Design review of an antibody Fv against the exodeoxyribonuclease 7 small subunit

A lone tyrosine was the only aromatic residue in the site that this antibody Fv faced on the exodeoxyribonuclease 7 small subunit of Staphylococcus epidermidis. It shared a mostly helical surface with several leucines and acidic side chains. All structures and binding outcomes described here were computed, and none was measured.

Target sequence: MSKEKQSFEEMMKELENIVQKLDNEAVSLEESLDLYQRGMKLSANCDSTLKEAEKKVNELMQEEVGDKGNEETTDE

Starting Fv: VH: EVQLVESGGGLVKPGGSLRLSCAASGFTFDNNLMHWVRQTPEKRLEWVATILFDNLVIYFPDSVKGRFTISRDNAKNSLYLQMNSLRAEDTAVYYCARIYWDPEKKELWGIDVWGQGTTVTVSS VL: DIVMTQTPLSLSVTPGQPASISCKSSQRLVSKKGNDYLNWYLQKPGQSPQLLIYYAKNRYSGVPDRFSGSGSGTDFTLKISRVEAEDVGVYYCMQNYSVNFTFGGGTKVEIK

This is the structural model for those sequences.
């Protein structure tokens, strides 16, 4: 059901595992290609997660500035 | 039509260096893993290097590891082999090669496209 | 490394007669997905190698049906049902099961 949704930490751990397996020259060519594709997908998901976090931080910073301005004007 | 054209071969002394190039045309180069394979004067075929779709995943046999590097420039449809610390045993015809791979059809074949080869001779 | 042992080293064939070439690998070439990663090549005089057979048994596009591949696991055979003059050259088996792919030593086929 939610198998497609890994935490950022889980994705990074899986990426580390994939890199280690790709470094192992005993891996089959078929498996190396499967690992490469999975690694590229995970890397894109990590990028997307970081961009969403950056966007949310920027939104919270804008709300904090607005809240401070409102606090100055709200009493009275 | 699908083509691979090698260049850069020549005569070099032991310990020297050469850079081989391979120009690809007629297919989507970015989507293909690429290889160098050499043929010795005794007609043995030997794998030399593999590079996946970008410059991140690269494999070499022990015989050339540390002496050879492989790279690709996908914008130029080009594959390169830098050969350093050359030895007499490296004398061969060097082929640029493509292994057929289609991840959607789940098909991984052998080398389906070879270049014409470029000759490297390492001799005193 | 997977050692590929090819026999015979050479073969002299009367035109129109069959030819058979053996390739044995030091380990199984079948993946978990069931594919035998064994390929056959022909290198005609003065040319680059050309693919004949992939997955041990499948003819590559444009290869005449007189060429057939058989075998699985570690024992593989290439058969030419009727050798023609254009079939002269050196035949190689190759495994791409491993990233460290390897070739057989070659079998020279001549017309006598």
């Amino acid at each position: 059901m939610s198998k497609e949704k890994q935490s950022f930490e889980e994705m990074m751990k899986e990426l580390e595992n994939i890199v280690q397996k790709l470094d192992n020259e005993a891996v089959s060519l078929e498996e190396s290609l499967d690992l490469y594709q999975r690694g590229m997908k995970l890397s894109a998901n990590c990028d997307s997660t970081l961009k969403e976090a950056e966007k949310k931080v920027n939104e919270l910073m804008q709300e904090e500035v607005g809240d401070k301005g409102n606090e100055e004007t709200t009493d009275e | 039509e699908v083509q691979l054209v090698e260049s850069g071969g020549g005569l070099v002394k032991p310990g020297g260096s050469l850079r081989l190039s391979c120009a690809a045309s007629g297919f989507t180069f970015d989507n293909n893993l690429m290889h160098w394979v050499r043929q010795t004067p005794e007609k043995r075929l030997e794998w030399v290097a593999t590079i996946l779709f970008d410059n991140l995943v690269i494999y070499f046999p022990d015989s050339v590891k540390g002496r050879f590097t492989i790279s690709r420039d996908n914008a130029k449809n080009s594959l390169y082999l830098q050969m350093n610390s050359l030895r007499a045993e490296d004398t061969a015809v060097y082929y640029c090669a493509r292994i057929y791979w289609d991840p959607e059809k789940k098909e991984l074949w052998g080398i389906d496209v070879w270049g014409q080869g470029t000759t490297v001779t390492v001799s005193s | 490394d997977i050692v590929m042992t090819q026999t015979p080293l050479s073969l002299s064939v009367t035109p129109g007669q069959p030819a058979s070439i053996s390739c044995k690998s030091s380990q199984r070439l079948v993946s978990k997905k069931g594919n035998d990663y064994l390929n056959w090549y022909l290198q005609k005089p003065g040319q680059s190698p050309q693919l004949l057979i992939y997955y041990a048994k499948n003819r590559y596009s444009g290869v005449p049906d007189r060429f057939s591949g058989s075998g699985s696991g570690t024992d593989f055979t290439l058969k030419i049902s009727r050798v023609e003059a254009e079939d002269v050259g050196v035949y190689y088996c190759m495994q791409n099961y491993s990233v460290n792919f390897t070739f057989g030593g070659g079998t020279k086929v001549e017309i006598k």

Residues are numbered sequentially along each chain, not by an antibody scheme. In the starting model, CDR-H2 gathered around target Tyr36 and Leu33, CDR-H3 reached from target Leu29 to Gln37, CDR-L1 engaged target Glu30, and CDR-L3 lay against target Ser28 and Leu29. Each candidate was built on and compared with the parent sequence, meaning the best design up to that point.

The first candidate carried light-chain Tyr97Gln, and its predicted effect on binding was neutral. This CDR-L3 tyrosine had rested against target Ser28 and formed a backbone-to-backbone hydrogen bond with target Leu29. Glutamine gave up the packing but kept the bond, which suggested that the ring added little. The swap was not kept.

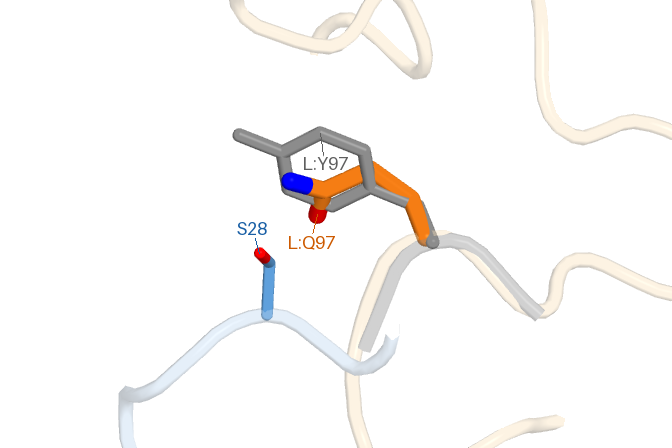
Light-chain Tyr97Gln is shown beside target Ser28, with the old side chain in gray, the new one in orange and the target in blue. Dashes in these pictures mark polar contacts in a single prediction; the text follows the consensus of the predictions, so the two can differ.

The combined effect of heavy-chain Leu56Phe and light-chain Val30Leu, Tyr37Met and Val99Thr was computed to be neutral. The first two positions had no lasting contact with the target in either form. Methionine at light-chain 37 in CDR-L1 lost the tyrosine's hydrogen bond and packing with target Glu30, while threonine at light-chain 99 in CDR-L3 stayed on target Leu29 but left Glu25. New contacts elsewhere, including a backbone hydrogen bond from heavy-chain Pro103 to target Gln37, may have offset these losses. The parent sequence stood.

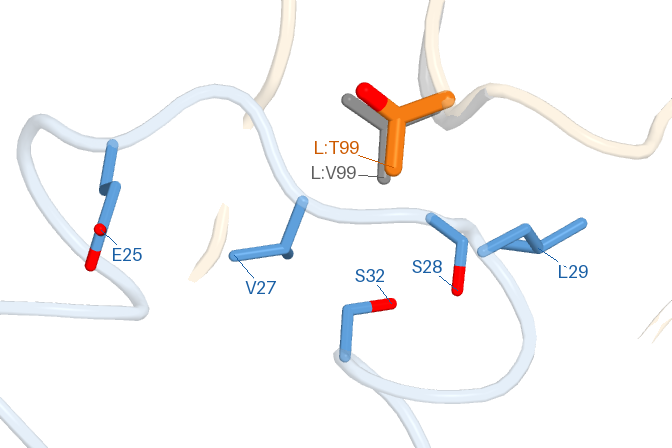
Light-chain Val99Thr is shown with target Glu25, Val27, Ser28, Leu29 and Ser32.

Heavy-chain Asp54Leu was evaluated for its effect on binding, and the prediction was unfavorable. The CDR-H2 aspartate had both touched and hydrogen-bonded to target Tyr36. Leucine is similar in size but cannot accept a hydrogen bond through its side chain, so loss of that bond was a plausible cause. The variant could not be placed reliably on the target, leaving its contacts unknown, and it was dropped.

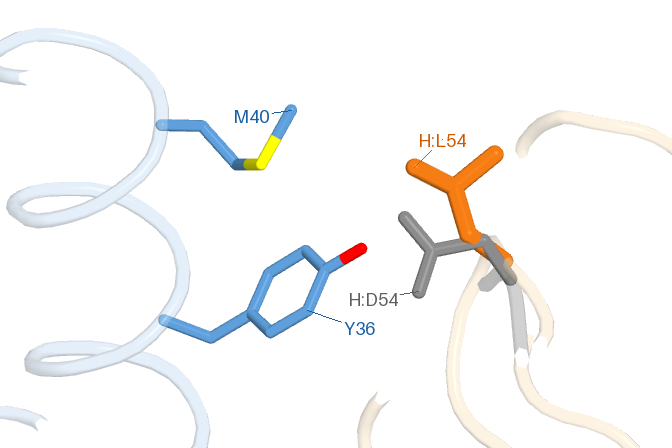
Heavy-chain Asp54Leu is shown with target Tyr36 and Met40.

For the heavy-chain Pro103Leu variant, predicted affinity held steady. Proline in CDR-H3 had only grazed target Gln37, and leucine settled against it. Heavy-chain Trp101 meanwhile lost its own contact with that glutamine, so one packing partner may simply have replaced another. The parent sequence kept its proline.

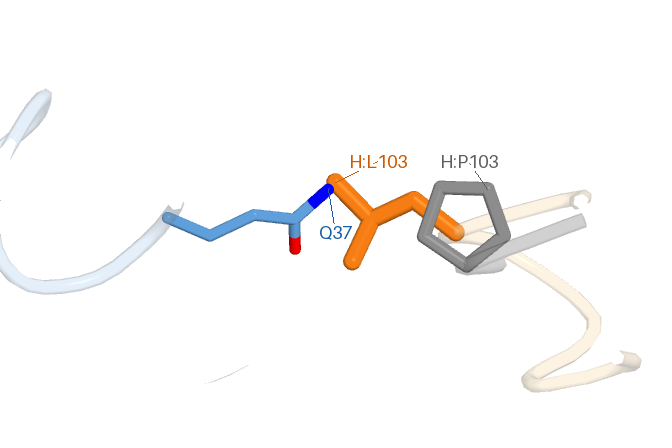
Heavy-chain Pro103Leu is shown with target Gln37.

The modelled effect of heavy-chain Asp54Tyr on binding was negative. No trustworthy arrangement of the complex emerged to show what replaced the aspartate's bond to target Tyr36. Tyrosine can form hydrogen bonds, but it is uncharged and holds its oxygen much farther from the backbone. Together with the leucine result, this suggested that the position suited a short acceptor, and aspartate stayed.

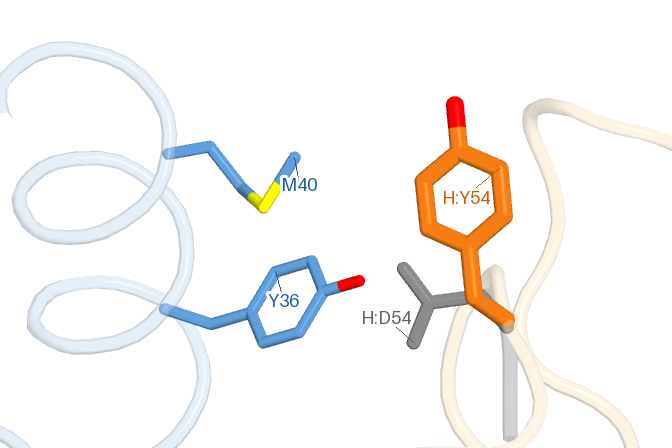
Heavy-chain Asp54Tyr is shown with target Tyr36 and Met40.

The effect of heavy-chain Trp101Asn on predicted binding was neutral. The CDR-H3 tryptophan had leaned on target Leu33 and Gln37, which the much smaller asparagine hardly reached. Heavy-chain Leu33 in CDR-H1 came into contact with target Leu33, perhaps making up some of the difference. The large ring appeared dispensable, but the swap was not adopted.

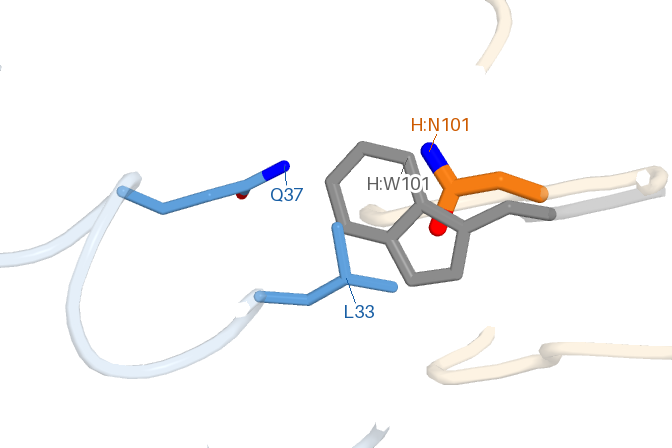
Heavy-chain Trp101Asn is shown with target Leu33 and Gln37.

Heavy-chain Trp101Tyr was evaluated next, and the computed call on binding was slightly favorable. Tyrosine preserved the aromatic packing against target Leu33 and turned the contact with target Gln37 into a hydrogen bond. Heavy-chain Leu33 again met the target, but it had done so with asparagine too, so the small gain more likely came from having a ring with a polar tip. This candidate became the parent sequence.

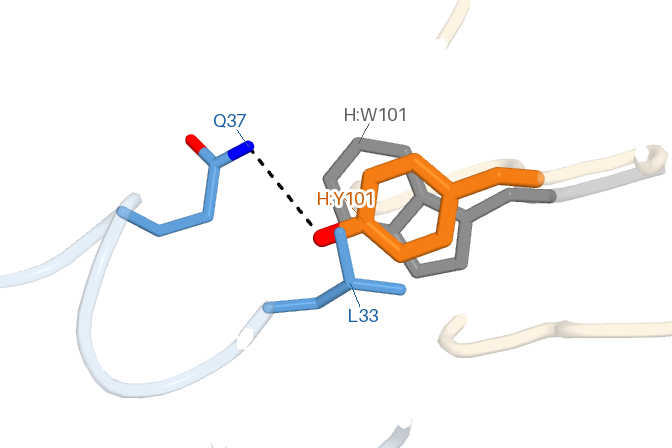
Heavy-chain Trp101Tyr is shown with target Leu33 and Gln37.

For the candidate combining heavy-chain Lys106Arg with light-chain Lys32Ser, Val99Thr and Asn100Arg, modelled affinity held steady. Heavy-chain Arg106 in CDR-H3 formed a salt bridge to target Asp34, where lysine had made no stable contact. Light-chain Arg100 in CDR-L3 formed one to target Glu25, which asparagine had only brushed. Light-chain position 32 remained at the fringe of target Glu30, and position 99 remained on target Leu29. The added charge pairs brought no net benefit, possibly because exposed charges are already well satisfied by water. The parent sequence was unchanged.

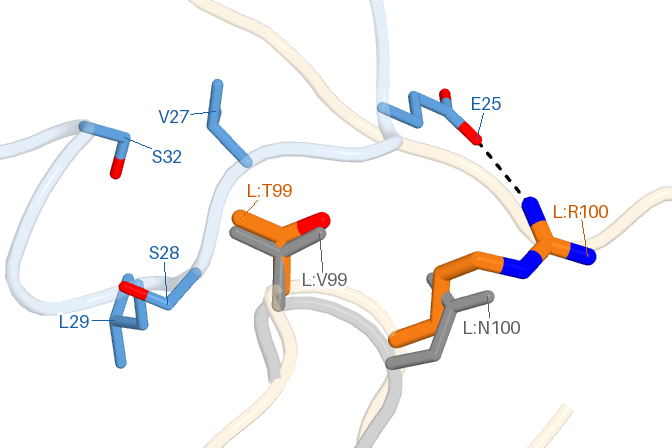
Light-chain Val99Thr and Asn100Arg are shown with target Glu25, Val27, Ser28, Leu29 and Ser32.

The predicted effect of light-chain Asn35Tyr on binding was neutral. Both side chains at this CDR-L1 position merely skimmed target Glu30. Elsewhere, packing was gained on target Leu22 and Val27 and reduced on Leu29 and Leu33, and heavy-chain Tyr101 lost its hydrogen bond to target Gln37. These shifts may have cancelled out, and the swap was left behind.

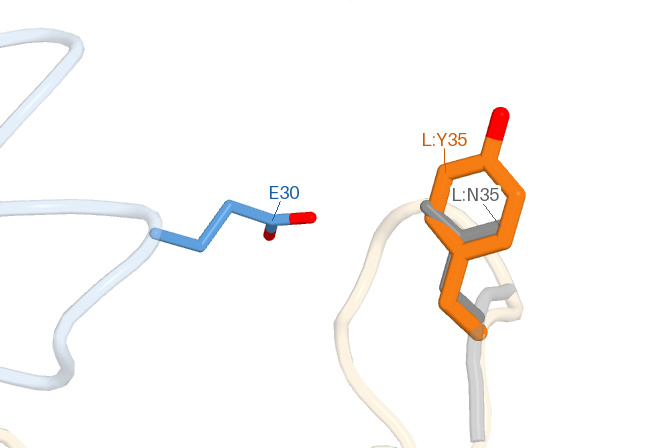
Light-chain Asn35Tyr is shown with target Glu30.

The joint effect of heavy-chain Leu52Phe and Lys106Arg with light-chain Ser98Ala and Val99Thr on computed binding was favorable. Heavy-chain Leu52 in CDR-H2 had touched target Leu33 and Tyr36, and phenylalanine kept these while extending to target Leu29 and Ser32. Heavy-chain Arg106 found no regular partner this time, light-chain position 98 in CDR-L3 stayed marginal, and light-chain Thr99 lay on target Leu29 as valine had.

Fuller coverage of the hydrophobic helix face by the phenyl ring was the likeliest explanation, although no candidate isolated it. The gain came even as heavy-chain Val57 left target Leu22 and heavy-chain Tyr101 lost its bond to target Gln37. All four swaps entered the parent sequence.

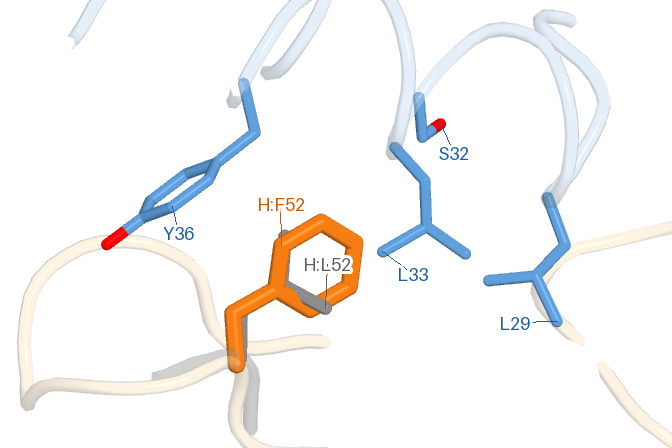
Heavy-chain Leu52Phe is shown with target Leu29, Ser32, Leu33 and Tyr36.

Heavy-chain Phe52Asp, Tyr101Met and Leu108Glu were evaluated together with light-chain Tyr37Lys, and the binding prediction was strongly unfavorable. In the parent sequence, all three heavy-chain residues had pressed against target Leu33, with Phe52 and the CDR-H3 residue Leu108 also covering target Leu29. Light-chain Tyr37 had hydrogen-bonded to target Glu30. The new complex was too uncertain for its contacts to be read. Placing carboxylates against leucines, close to an already acidic surface, was probably costly, but the blame could not be assigned to any one swap. The candidate was discarded.

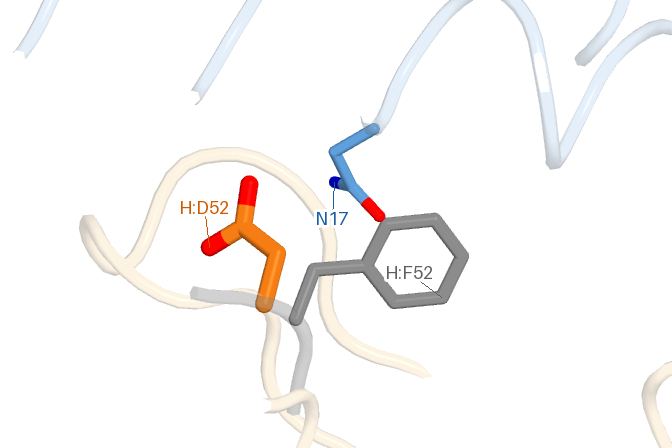
Heavy-chain Phe52Asp is shown with target Asn17, with the old binder laid onto the new pose.

For the heavy-chain Ile99Met variant, predicted affinity improved slightly. Isoleucine and methionine at this CDR-H3 position both made only glancing contact with target Leu29, so direct contacts did not explain the result. Farther along the loop, heavy-chain Pro103 came to rest on target Gln37 and heavy-chain Arg106 bridged to target Asp34. Heavy-chain Leu108 left target Glu30, and light-chain Phe101 left target Leu29. The unbranched methionine may have let the loop settle differently. The swap was carried into the parent sequence.

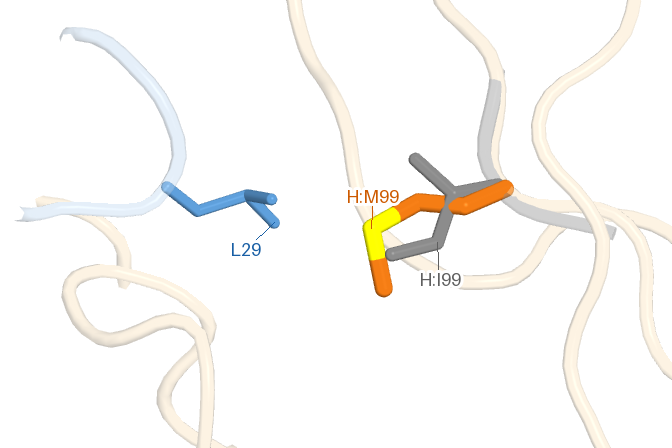
Heavy-chain Ile99Met is shown with target Leu29.

The computed effect of heavy-chain Glu107Ile on binding was neutral. Neither residue at this CDR-H3 position engaged the target consistently. A salt bridge appeared between light-chain Lys32 and target Glu31, while those from heavy-chain Lys65 to target Glu25 and from heavy-chain Arg106 to target Asp34 disappeared. The parent sequence was retained.

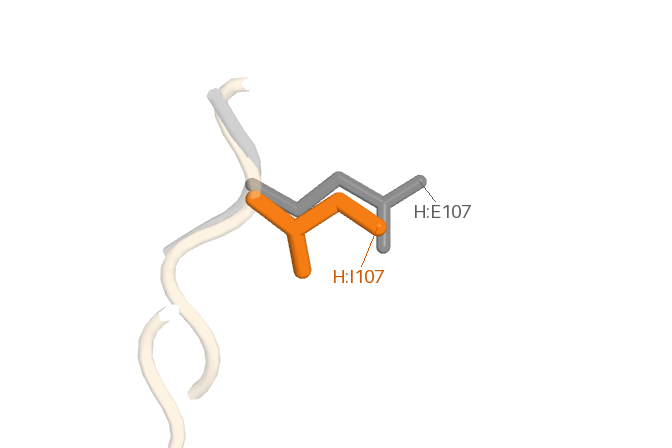
Heavy-chain Glu107Ile is shown with no target residue close enough to be drawn.

The effect of light-chain Asn58Lys on modelled binding was neutral. This CDR-L2 position made no sustained contact before or after, so the added positive charge found no acidic partner on the target. Heavy-chain Asp54 lost its packing against target Tyr36 but kept the hydrogen bond, and the bridge from heavy-chain Arg106 to target Asp34 again lapsed without evident cost. The swap was not taken forward.

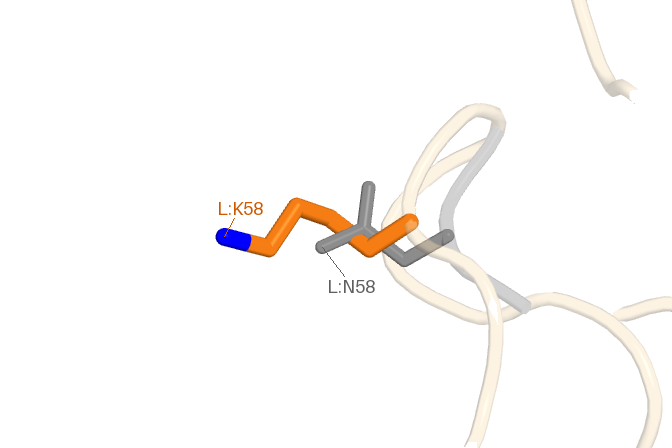
Light-chain Asn58Lys is shown with no target residue near enough to appear.

The best design overall was the parent sequence established by heavy-chain Ile99Met. It carried heavy-chain Leu52Phe, Ile99Met, Trp101Tyr and Lys106Arg, with light-chain Ser98Ala and Val99Thr. It was predicted to bind far better than the starting Fv, with moderate confidence in the modelled interface.

Final Fv: VH: EVQLVESGGGLVKPGGSLRLSCAASGFTFDNNLMHWVRQTPEKRLEWVATIFFDNLVIYFPDSVKGRFTISRDNAKNSLYLQMNSLRAEDTAVYYCARMYYDPEKRELWGIDVWGQGTTVTVSS VL: DIVMTQTPLSLSVTPGQPASISCKSSQRLVSKKGNDYLNWYLQKPGQSPQLLIYYAKNRYSGVPDRFSGSGSGTDFTLKISRVEAEDVGVYYCMQNYATNFTFGGGTKVEIK

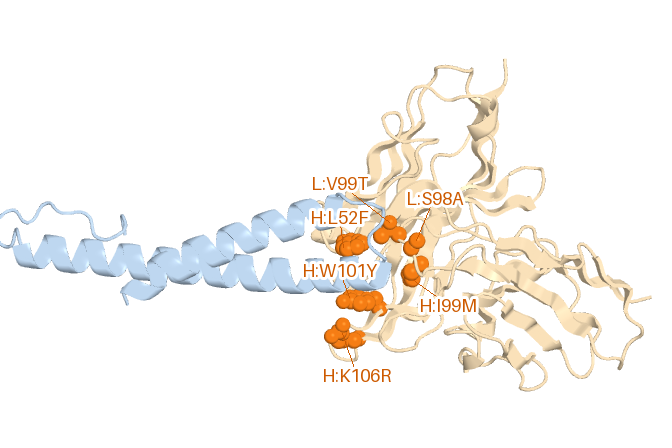
The whole final complex is shown with the target in pale blue, the binder in pale orange and the side chains that differ from the start as orange spheres.

The predictions favored a binder that covered target Leu29, Leu33 and Tyr36 with hydrophobic side chains and placed hydrogen-bonding groups around them. That meant phenylalanines at heavy-chain 52 and 53, leucine at heavy-chain 108 and a short acceptor, aspartate, at heavy-chain 54 facing target Tyr36. Tyrosine at heavy-chain 101 and methionine at heavy-chain 99 were each slightly preferred. Light-chain Ser31 and Tyr37 supplied hydroxyls to target Glu30, although the tyrosine was lost in one neutral combination, and light-chain 97 held target Leu29 through its backbone with either side chain tried. Extra salt bridges and swaps at positions out of contact offered little that could be credited to them. The predictions argued against leucine or tyrosine at heavy-chain 54 and, on the evidence of one combined candidate, against acidic side chains at heavy-chain 52 and 108, over the target's leucines.